# Reading a three-helix minibinder against a DUF2624 domain protein

The target is a DUF2624 domain-containing protein from Cerasibacillus.

Target sequence: MSEFLMELIKRRIKLITTEEILSYSKQYGFSISRPEAVAIMNYLKTTPIEALQSKKSLISNLEKLTTVATAKKAEKLLNQLIKTYGLDYLFKD

The binder is a 90-residue minibinder.

Starting binder sequence: MEDEKRKERELLLIRAFLRVMKKLFGDEYDRIKKEFEEKKRNGEISSDDEEEESFGRYLIEELEKKNPEKFKKNSFLILFILFILFLFYN

A model of the two together, with the target as the first chain:
């Protein structure tokens, strides 16, 4: 992983707040509670960055911290963002 | 050989990130890129290896300085894109 991109991810995670998670969840159509947002924030800040490299792990943990429905919506959003920003070519089988 | 493949993947990821940043910031991205190239030409910025990574660092610093509100507004989306790229790396 590029040192530059890794640094950006670490810096953004360091600055993330519960209020930002709540705000963006509302923007993207999620209904998460404040305790759920706190749990998500803590997960991001306490998980080794290497463990955050797995889509399956990220979705599975989101399901545990929130609900199956929320995790399913998040996976759909992730796929939609890949398509919207033309990143499909990075994930060829 | 393995180092070359890793460098190619890292370069691909940096280019993808820059493409997204261009889409998000438009004319401001282009203006900053022009400034970066001019400073490189004048010797104010080193033109060593990994030119795209050097531009990426310059771009982020200038966006935060010149348009902090727009940078902050797009901050979460930028994080999502970085996670997508992160997943590709594996």
């Amino acid at each position: 992983m590029s040192e530059f991109l890794m640094e950006l991810i670490k810096r953004r995670i360091k600055l993330i707040t519960t209020e930002e998670i709540l705000s963006y969840s509302k923007q993207y159509g999620f209904s998460i509670s404040r305790p759920e947002a706190v749990a998500i924030m803590n997960y991001l800040k306490t998980t080794p960055i290497e463990a955050l490299q797995s889509k399956k792990s990220l979705i599975s943990n989101l399901e545990k911290l929130t609900t199956v429905a929320t995790a399913k919506k998040a996976e759909k959003l992730l796929n939609q963002l890949i398509k919207t920003y033309g990143l499909d070519y990075l994930f060829k089988d | 050989m393995e180092d070359e493949k890793r460098k190619e993947r890292e370069l691909l990821l940096i280019r993808a990130f820059l493409r997204v940043m261009k889409k998000l910031f438009g004319d401001e991205y282009d203006r900053i890129k022009k400034e970066f190239e001019e400073k490189k030409r004048n010797g104010e910025i080193s033109s060593d290896d990994e030119e795209e990574e050097s531009f990426g660092r310059y771009l982020i610093e200038e966006l935060e300085k010149k348009n902090p509100e727009k940078f902050k507004k797009n901050s979460f989306l930028i994080l999502f894109i970085l996670f997508i790229l992160f997943l590709f790396y594996n």

Every structure and outcome below is computed: each effect comes from a structure prediction model's score for the interface, and no experiment has confirmed any of them.

The target's site is mostly helical and largely greasy. F4, L5, L8 and I9 line its first helix, I49 and L52 sit in the middle of the chain, and L77, L78, L81, Y85, L90 and F91 lie towards its end. Polar and charged residues are scattered among them, notably E7, R12, Y24, Q53 and K55. The binder meets this surface with helices 1, 3 and 4 and a short C-terminal tail. Each variant is compared with the parent, the best design so far.

## The end of helix 4 and the tail

In what direction, if any, would L79F + F86L + Y89P move binding to the target? In the parent, L79 touches the target's R12. F86 sits among M1, M6, I9, I49, L52 and Q53, and Y89, in the tail, contacts M1 and hydrogen-bonds to its backbone.

Result: Upward, by a plain margin in the prediction, so this variant becomes the parent. L86 keeps all six of F86's neighbors, F79 reaches I9 and I13 as well as R12, and P89 moves from M1 to F91. Leucine is probably large and greasy enough for the site at 86, but the three replacements cannot be credited separately.

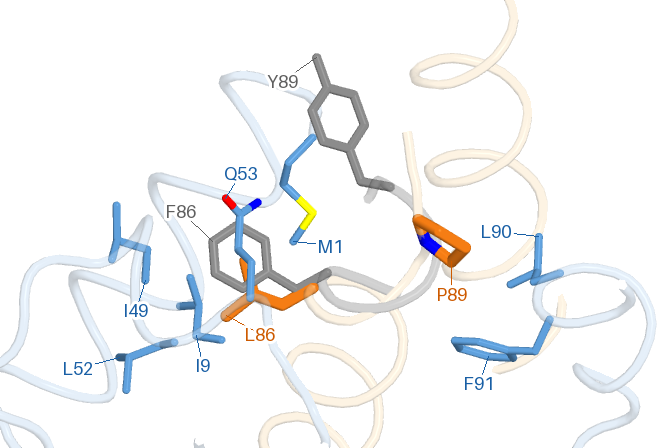
Close-up of F86L and Y89P with target residues M1, I9, I49, L52, Q53, L90 and F91; the old side chains are gray, the new ones orange and the target's blue. Dashes in these pictures mark polar contacts in a single prediction; the text follows the consensus of the predictions, so the two can differ.

Tell me plainly whether L24Q + L86P + F88N helps or harms the binder's binding. L24, on helix 1, lies against the target's Y85, L86 fills the six-residue site just described, and F88 touches L90.

Result: Harms, and the predicted loss is large. The parent stays. The model finds no arrangement it trusts, so there are no new contacts to read. Proline disrupts helices, which makes L86P a natural suspect, though two greasy side chains also turn polar here.

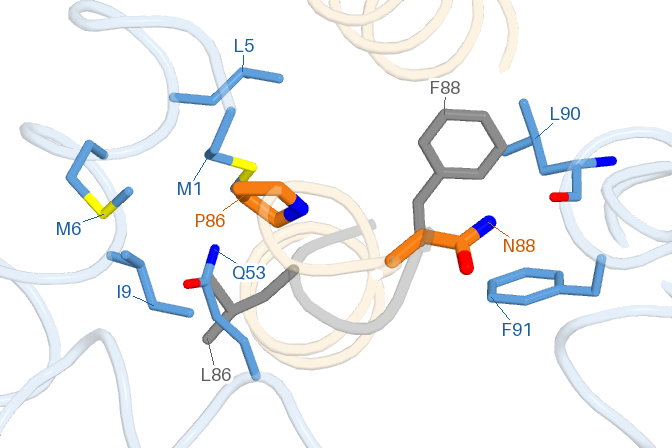
Close-up of L86P and F88N, laid onto the earlier design's pose, with target residues M1, L5, M6, I9, Q53, L90 and F91.

## Helix 1 beside Y85

So if I introduce K23Q, does binding go down? K23's side chain hydrogen-bonds to the backbone of the target's T84 and rests on Y85.

Result: No, it holds about steady in the prediction, and the parent is kept. Q23 loses the T84 bond and has only a faint contact with Y85. Meanwhile the binder's R19 gains a hydrogen bond to the backbone of Y85, which may make up the difference.

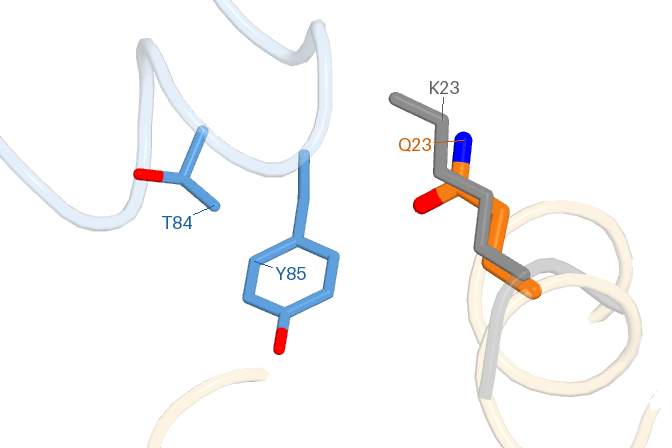
Close-up of K23Q with target residues T84 and Y85.

## Along helix 4

Tell me whether the F76L + L85I + L87N variant gains or loses affinity for the target. F76 lies against Y24 and Y28, L85 has slight contact with M1, L5 and L90, and L87 covers Q53, S54, K55 and L58.

Result: It loses affinity, plainly, by the model's estimate, and the parent stands. L76 keeps Y24 but not Y28, and I85 keeps only slight contact with L5 and L90. N87 gives up L58 while gaining a hydrogen bond to K55's backbone. Nearby, L86 loses I49 and L52. The likely reason is that one new polar bond does not repay the greasy contact lost across the group.

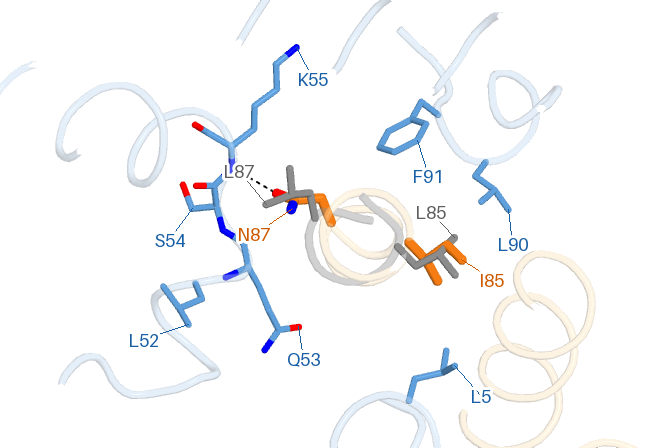
Close-up of L87N and L85I with target residues L5, L52, Q53, S54, K55, L90 and F91.

If the F76G + L77E + F79L variant were made, would it lose grip on the target? F76 touches Y24 and Y28, L77 touches Y85, and F79 touches I9, R12 and I13.

Result: No, its grip is expected to tighten plainly, and this variant becomes the parent. G76 has almost no contact left, and L79 is back to R12 alone. E77 is the busy newcomer: its side chain hydrogen-bonds to Y28 and Y85 and lies against L81 and Y85, while its backbone also bonds to Y28. An acid can pair well with tyrosine hydroxyls, so E77 may drive the gain, but no variant tests it alone.

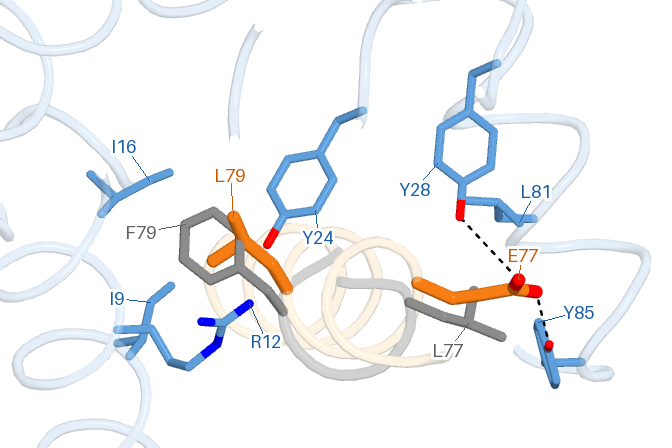
Close-up of F79L and L77E with target residues I9, R12, I16, Y24, Y28, L81 and Y85.

In what direction, if any, would A16L + L79A + F83H move binding? A16, on helix 1, comes close to L87, Y89 and L90 of the target. L79 touches R12, and F83 sits among I9, I13 and L44.

Result: Downward, and far, in the prediction. The parent remains. The model has no confident pose to offer, so the contacts explain nothing directly. Histidine is more polar than phenylalanine and may suit that greasy trio poorly, but A16L and L79A could share the blame.

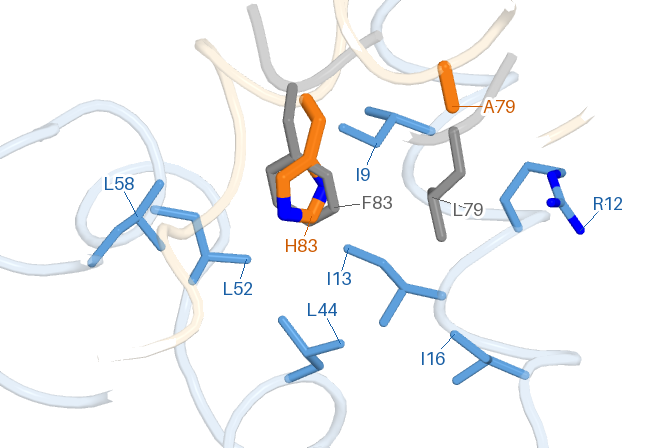
Close-up of F83H and L79A, laid onto the earlier design's pose, with target residues I9, R12, I13, I16, L44, L52 and L58.

Tell me plainly whether F80V helps or harms. F80 spans Y28, L77 and L81 on the target.

Result: Harms, plainly, according to the model, so the parent is unchanged. V80 holds on to L81 but loses Y28 and L77. Elsewhere, the binder's K23 loses Y85 and E77 loses its backbone bond to Y28, although E53 gains a side-chain bond to F4's backbone. With a single replacement, the inference is fairly direct: valine is too small to cover what phenylalanine covers.

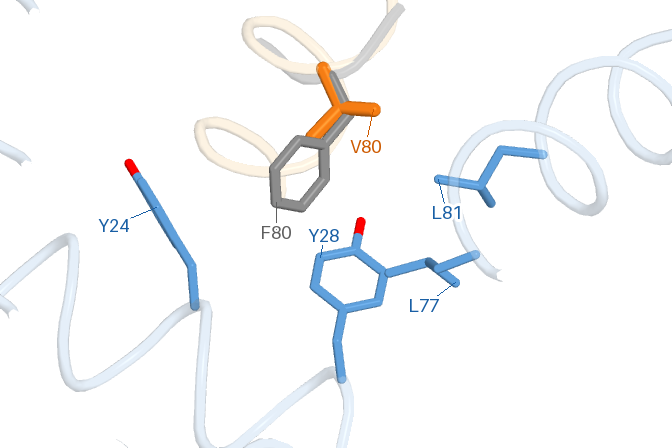
Close-up of F80V with target residues Y24, Y28, L77 and L81.

So if I introduce E10K + L82F + L87K, does binding go down? E10, on helix 1, touches S2; L82 touches L8 and I9; L87 covers Q53, S54 and K55.

Result: Yes, it drops a long way in the prediction, and the parent holds. K10 and F82 keep their predecessors' contacts, but K87 is left with K55 alone. S75 on the binder also loses its hydrogen bonds to R12 and Y24. Two lysines side by side should repel, which may be part of the cost, though the three replacements are not separated.

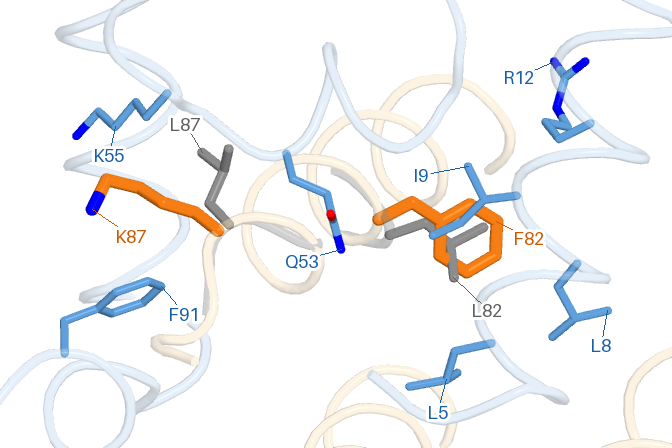
Close-up of L87K and L82F with target residues L5, L8, I9, R12, Q53, K55 and F91.

## Helix 1, with the tail

Tell me whether the L24Y variant gains or loses affinity for the target. L24 makes only light contact with the target's Y85.

Result: It loses affinity, by a large predicted margin, and the parent stays. Yet the new tyrosine makes fuller contact with Y85 than leucine did. The binder's K23 loses Y85, and S75 and E77 lose hydrogen bonds to the target's Y24 and Y28, while I14, F80 and I84 each gain a contact. These changes do not account for so large a fall; crowding by the bulkier ring is only a possibility.

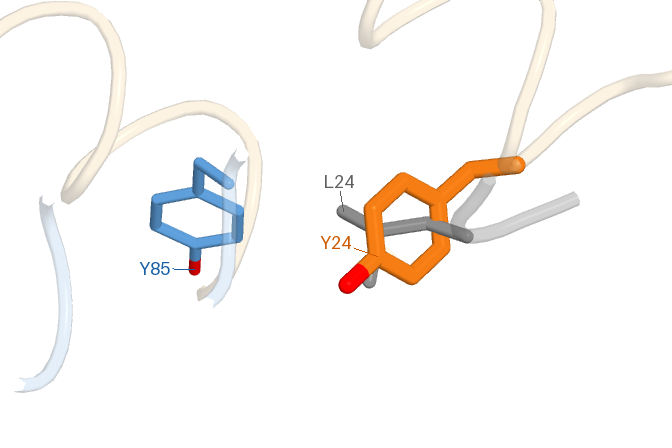
Close-up of L24Y with target residue Y85.

If the V20E + L87F + F88Y variant were made, would it lose grip on the target? V20 lies against Y85, L87 covers Q53, S54 and K55, and F88 touches L90.

Result: Yes, its grip is predicted to loosen severely, and the parent is retained. Again there is no trustworthy pose. V20E swaps a greasy side chain for a charged one, a plausible source of trouble, but the combination hides each replacement's share.

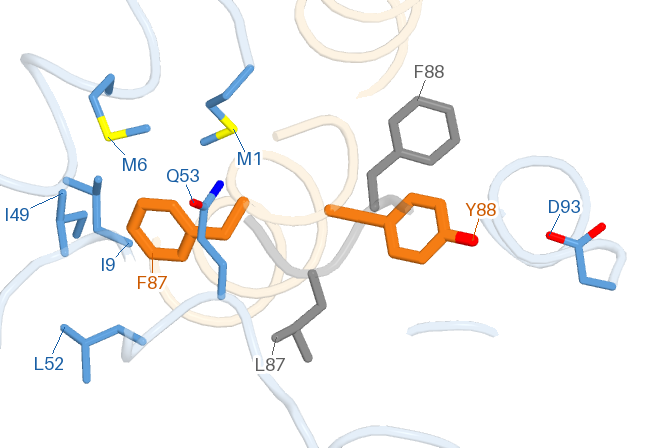
Close-up of L87F and F88Y, laid onto the earlier design's pose, with target residues M1, M6, I9, I49, L52, Q53 and D93.

## Helix 3 around F4

In what direction, if any, would E53L + R57A + I84M move binding? E53 and R57, on helix 3, both touch the target's F4, and R57 also forms a salt bridge with E7. I84, on helix 4, meets L78, L81, I82 and F91.

Result: Downward, by a large predicted step, so the parent stands. L53 and A57 still touch F4, but the salt bridge is gone, and M84 keeps just L78 and I82. Losing an attraction between opposite charges probably hurts, alongside the thinner contact at 84.

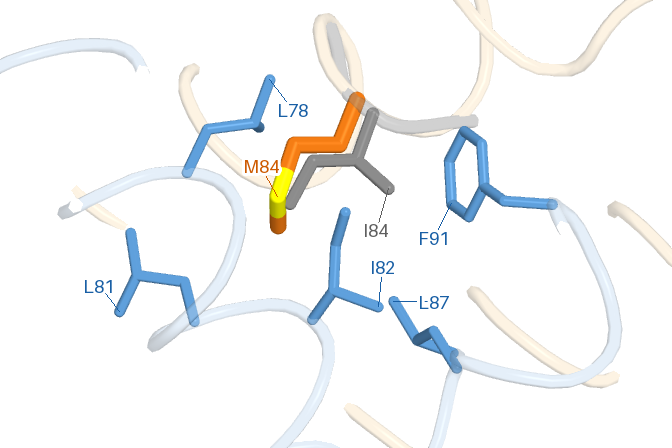
Close-up of I84M with target residues L78, L81, I82, L87 and F91.

Tell me plainly whether E53D helps or harms. The parent's E53 touches F4, with no hydrogen bond to the target.

Result: Helps, plainly, in the model's view, and this variant becomes the parent. D53 still touches F4, and its side chain now hydrogen-bonds to S2 and to F4's backbone. I14 also picks up L5. The shorter acid seems better suited to these polar partners, and here the replacement stands alone.

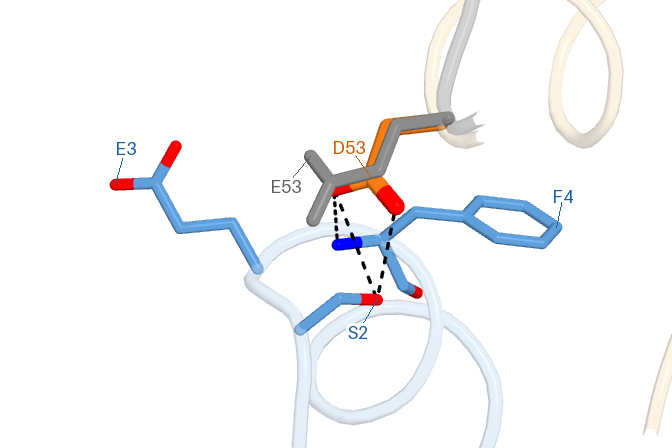
Close-up of E53D with target residues S2, E3 and F4.

## Across the helices

So if I introduce L12A + L79V + F83D, does binding go down? L12, on helix 1, touches Y89 and L90; L79 touches R12; F83 sits among I9, I13 and L44.

Result: Yes, the prediction drops steeply, and the parent is kept. No pose is reliable enough to show new contacts. A negative charge among greasy residues is costly, so F83D is a reasonable suspect, while L12A and L79V also trim greasy bulk.

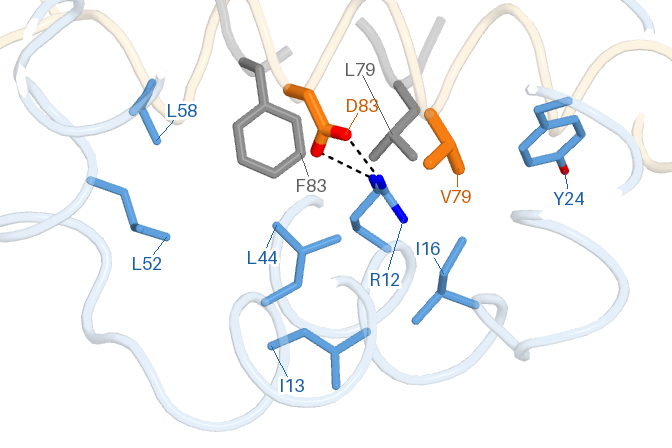
Close-up of F83D and L79V with target residues R12, I13, I16, Y24, L44, L52 and L58.

Tell me whether the K23Q + F71Y + F88M variant gains or loses affinity. K23 rests on Y85, F71 has no steady contact with the target, and F88 touches L90.

Result: Neither, as far as the model can tell; affinity is about the same, and the parent stays. Q23 keeps Y85, Y71 comes near L8 and R12, and M88 touches both L90 and F91. Methionine is also greasy, which may be why it can stand in for phenylalanine in the tail.

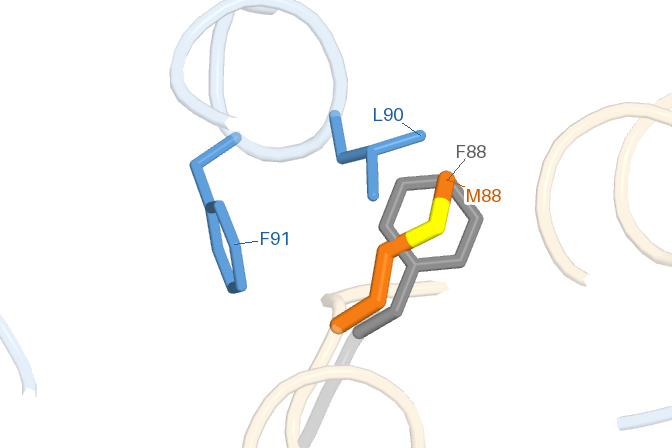
Close-up of F88M with target residues L90 and F91.

If the I60V variant were made, would it lose grip on the target? I60, on helix 3, touches F4 and L8.

Result: No, its grip is predicted to stay about the same, and the parent does not change. V60 keeps both contacts. The two side chains are similar in shape and greasiness, so a small loss of size probably matters little here.

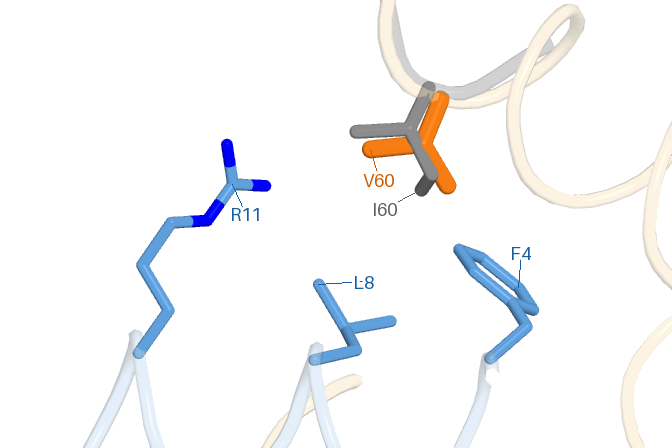
Close-up of I60V with target residues F4, L8 and R11.

In what direction, if any, would R57M + L79M + L85I move binding? R57 touches F4 and pairs with E7, L79 touches R12, and L85 has slight contact with M1, L5 and L90.

Result: Downward, plainly, in the prediction, so the parent is kept. M57 still touches F4 but cannot form a salt bridge with E7. M79 adds I16, and I85 settles on M1. D53 loses its bond to F4's backbone. The missing charge pair is the likeliest cost, though the replacements come together.

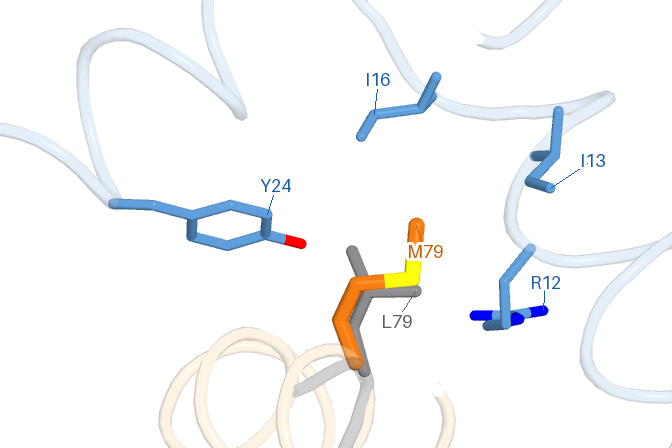
Close-up of L79M with target residues R12, I13, I16 and Y24.

## The finished interface

The best design is the parent set by E53D. It differs from the start by E53D, F76G, L77E, F86L and Y89P, with position 79 back to leucine, and is predicted to bind far better than the start.

Final binder sequence: MEDEKRKERELLLIRAFLRVMKKLFGDEYDRIKKEFEEKKRNGEISSDDEEEDSFGRYLIEELEKKNPEKFKKNSGEILFILFILLLFPN

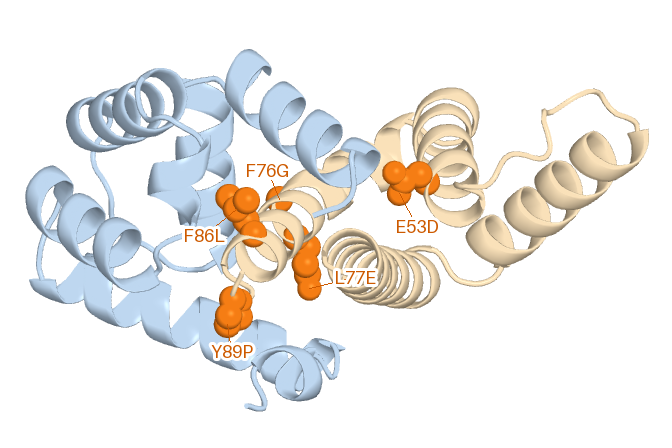
The whole final complex, with the target pale blue, the binder pale orange and the side chains that differ from the start shown as orange spheres.

## What this target wants from a binder

The predictions favor a greasy face on helix 4. F80 should stay large, since valine alone costs binding. F83 sits among I9, I13 and L44, and both variants that make it polar or charged fall far, though always in company. Leucine works at 86, where the one proline variant collapses, and at 87, where asparagine, lysine and phenylalanine all appear in losing combinations.

Polar groups pay where they have partners. Aspartate at 53 is the clearest case, tested alone beside S2 and F4. Glutamate at 77, near Y28 and Y85, arrives in a winning group, so its own share is unknown. R57 is best kept opposite E7: both variants that remove it lose, again with other replacements.

On helix 1, keep L24, because tyrosine alone is strongly disfavored. K23 tolerates glutamine, I60 on helix 3 tolerates valine, and F88 in the tail appears to tolerate methionine. The things to avoid are polar or charged side chains in the greasy pockets, proline within helix 4, and a lysine facing K55.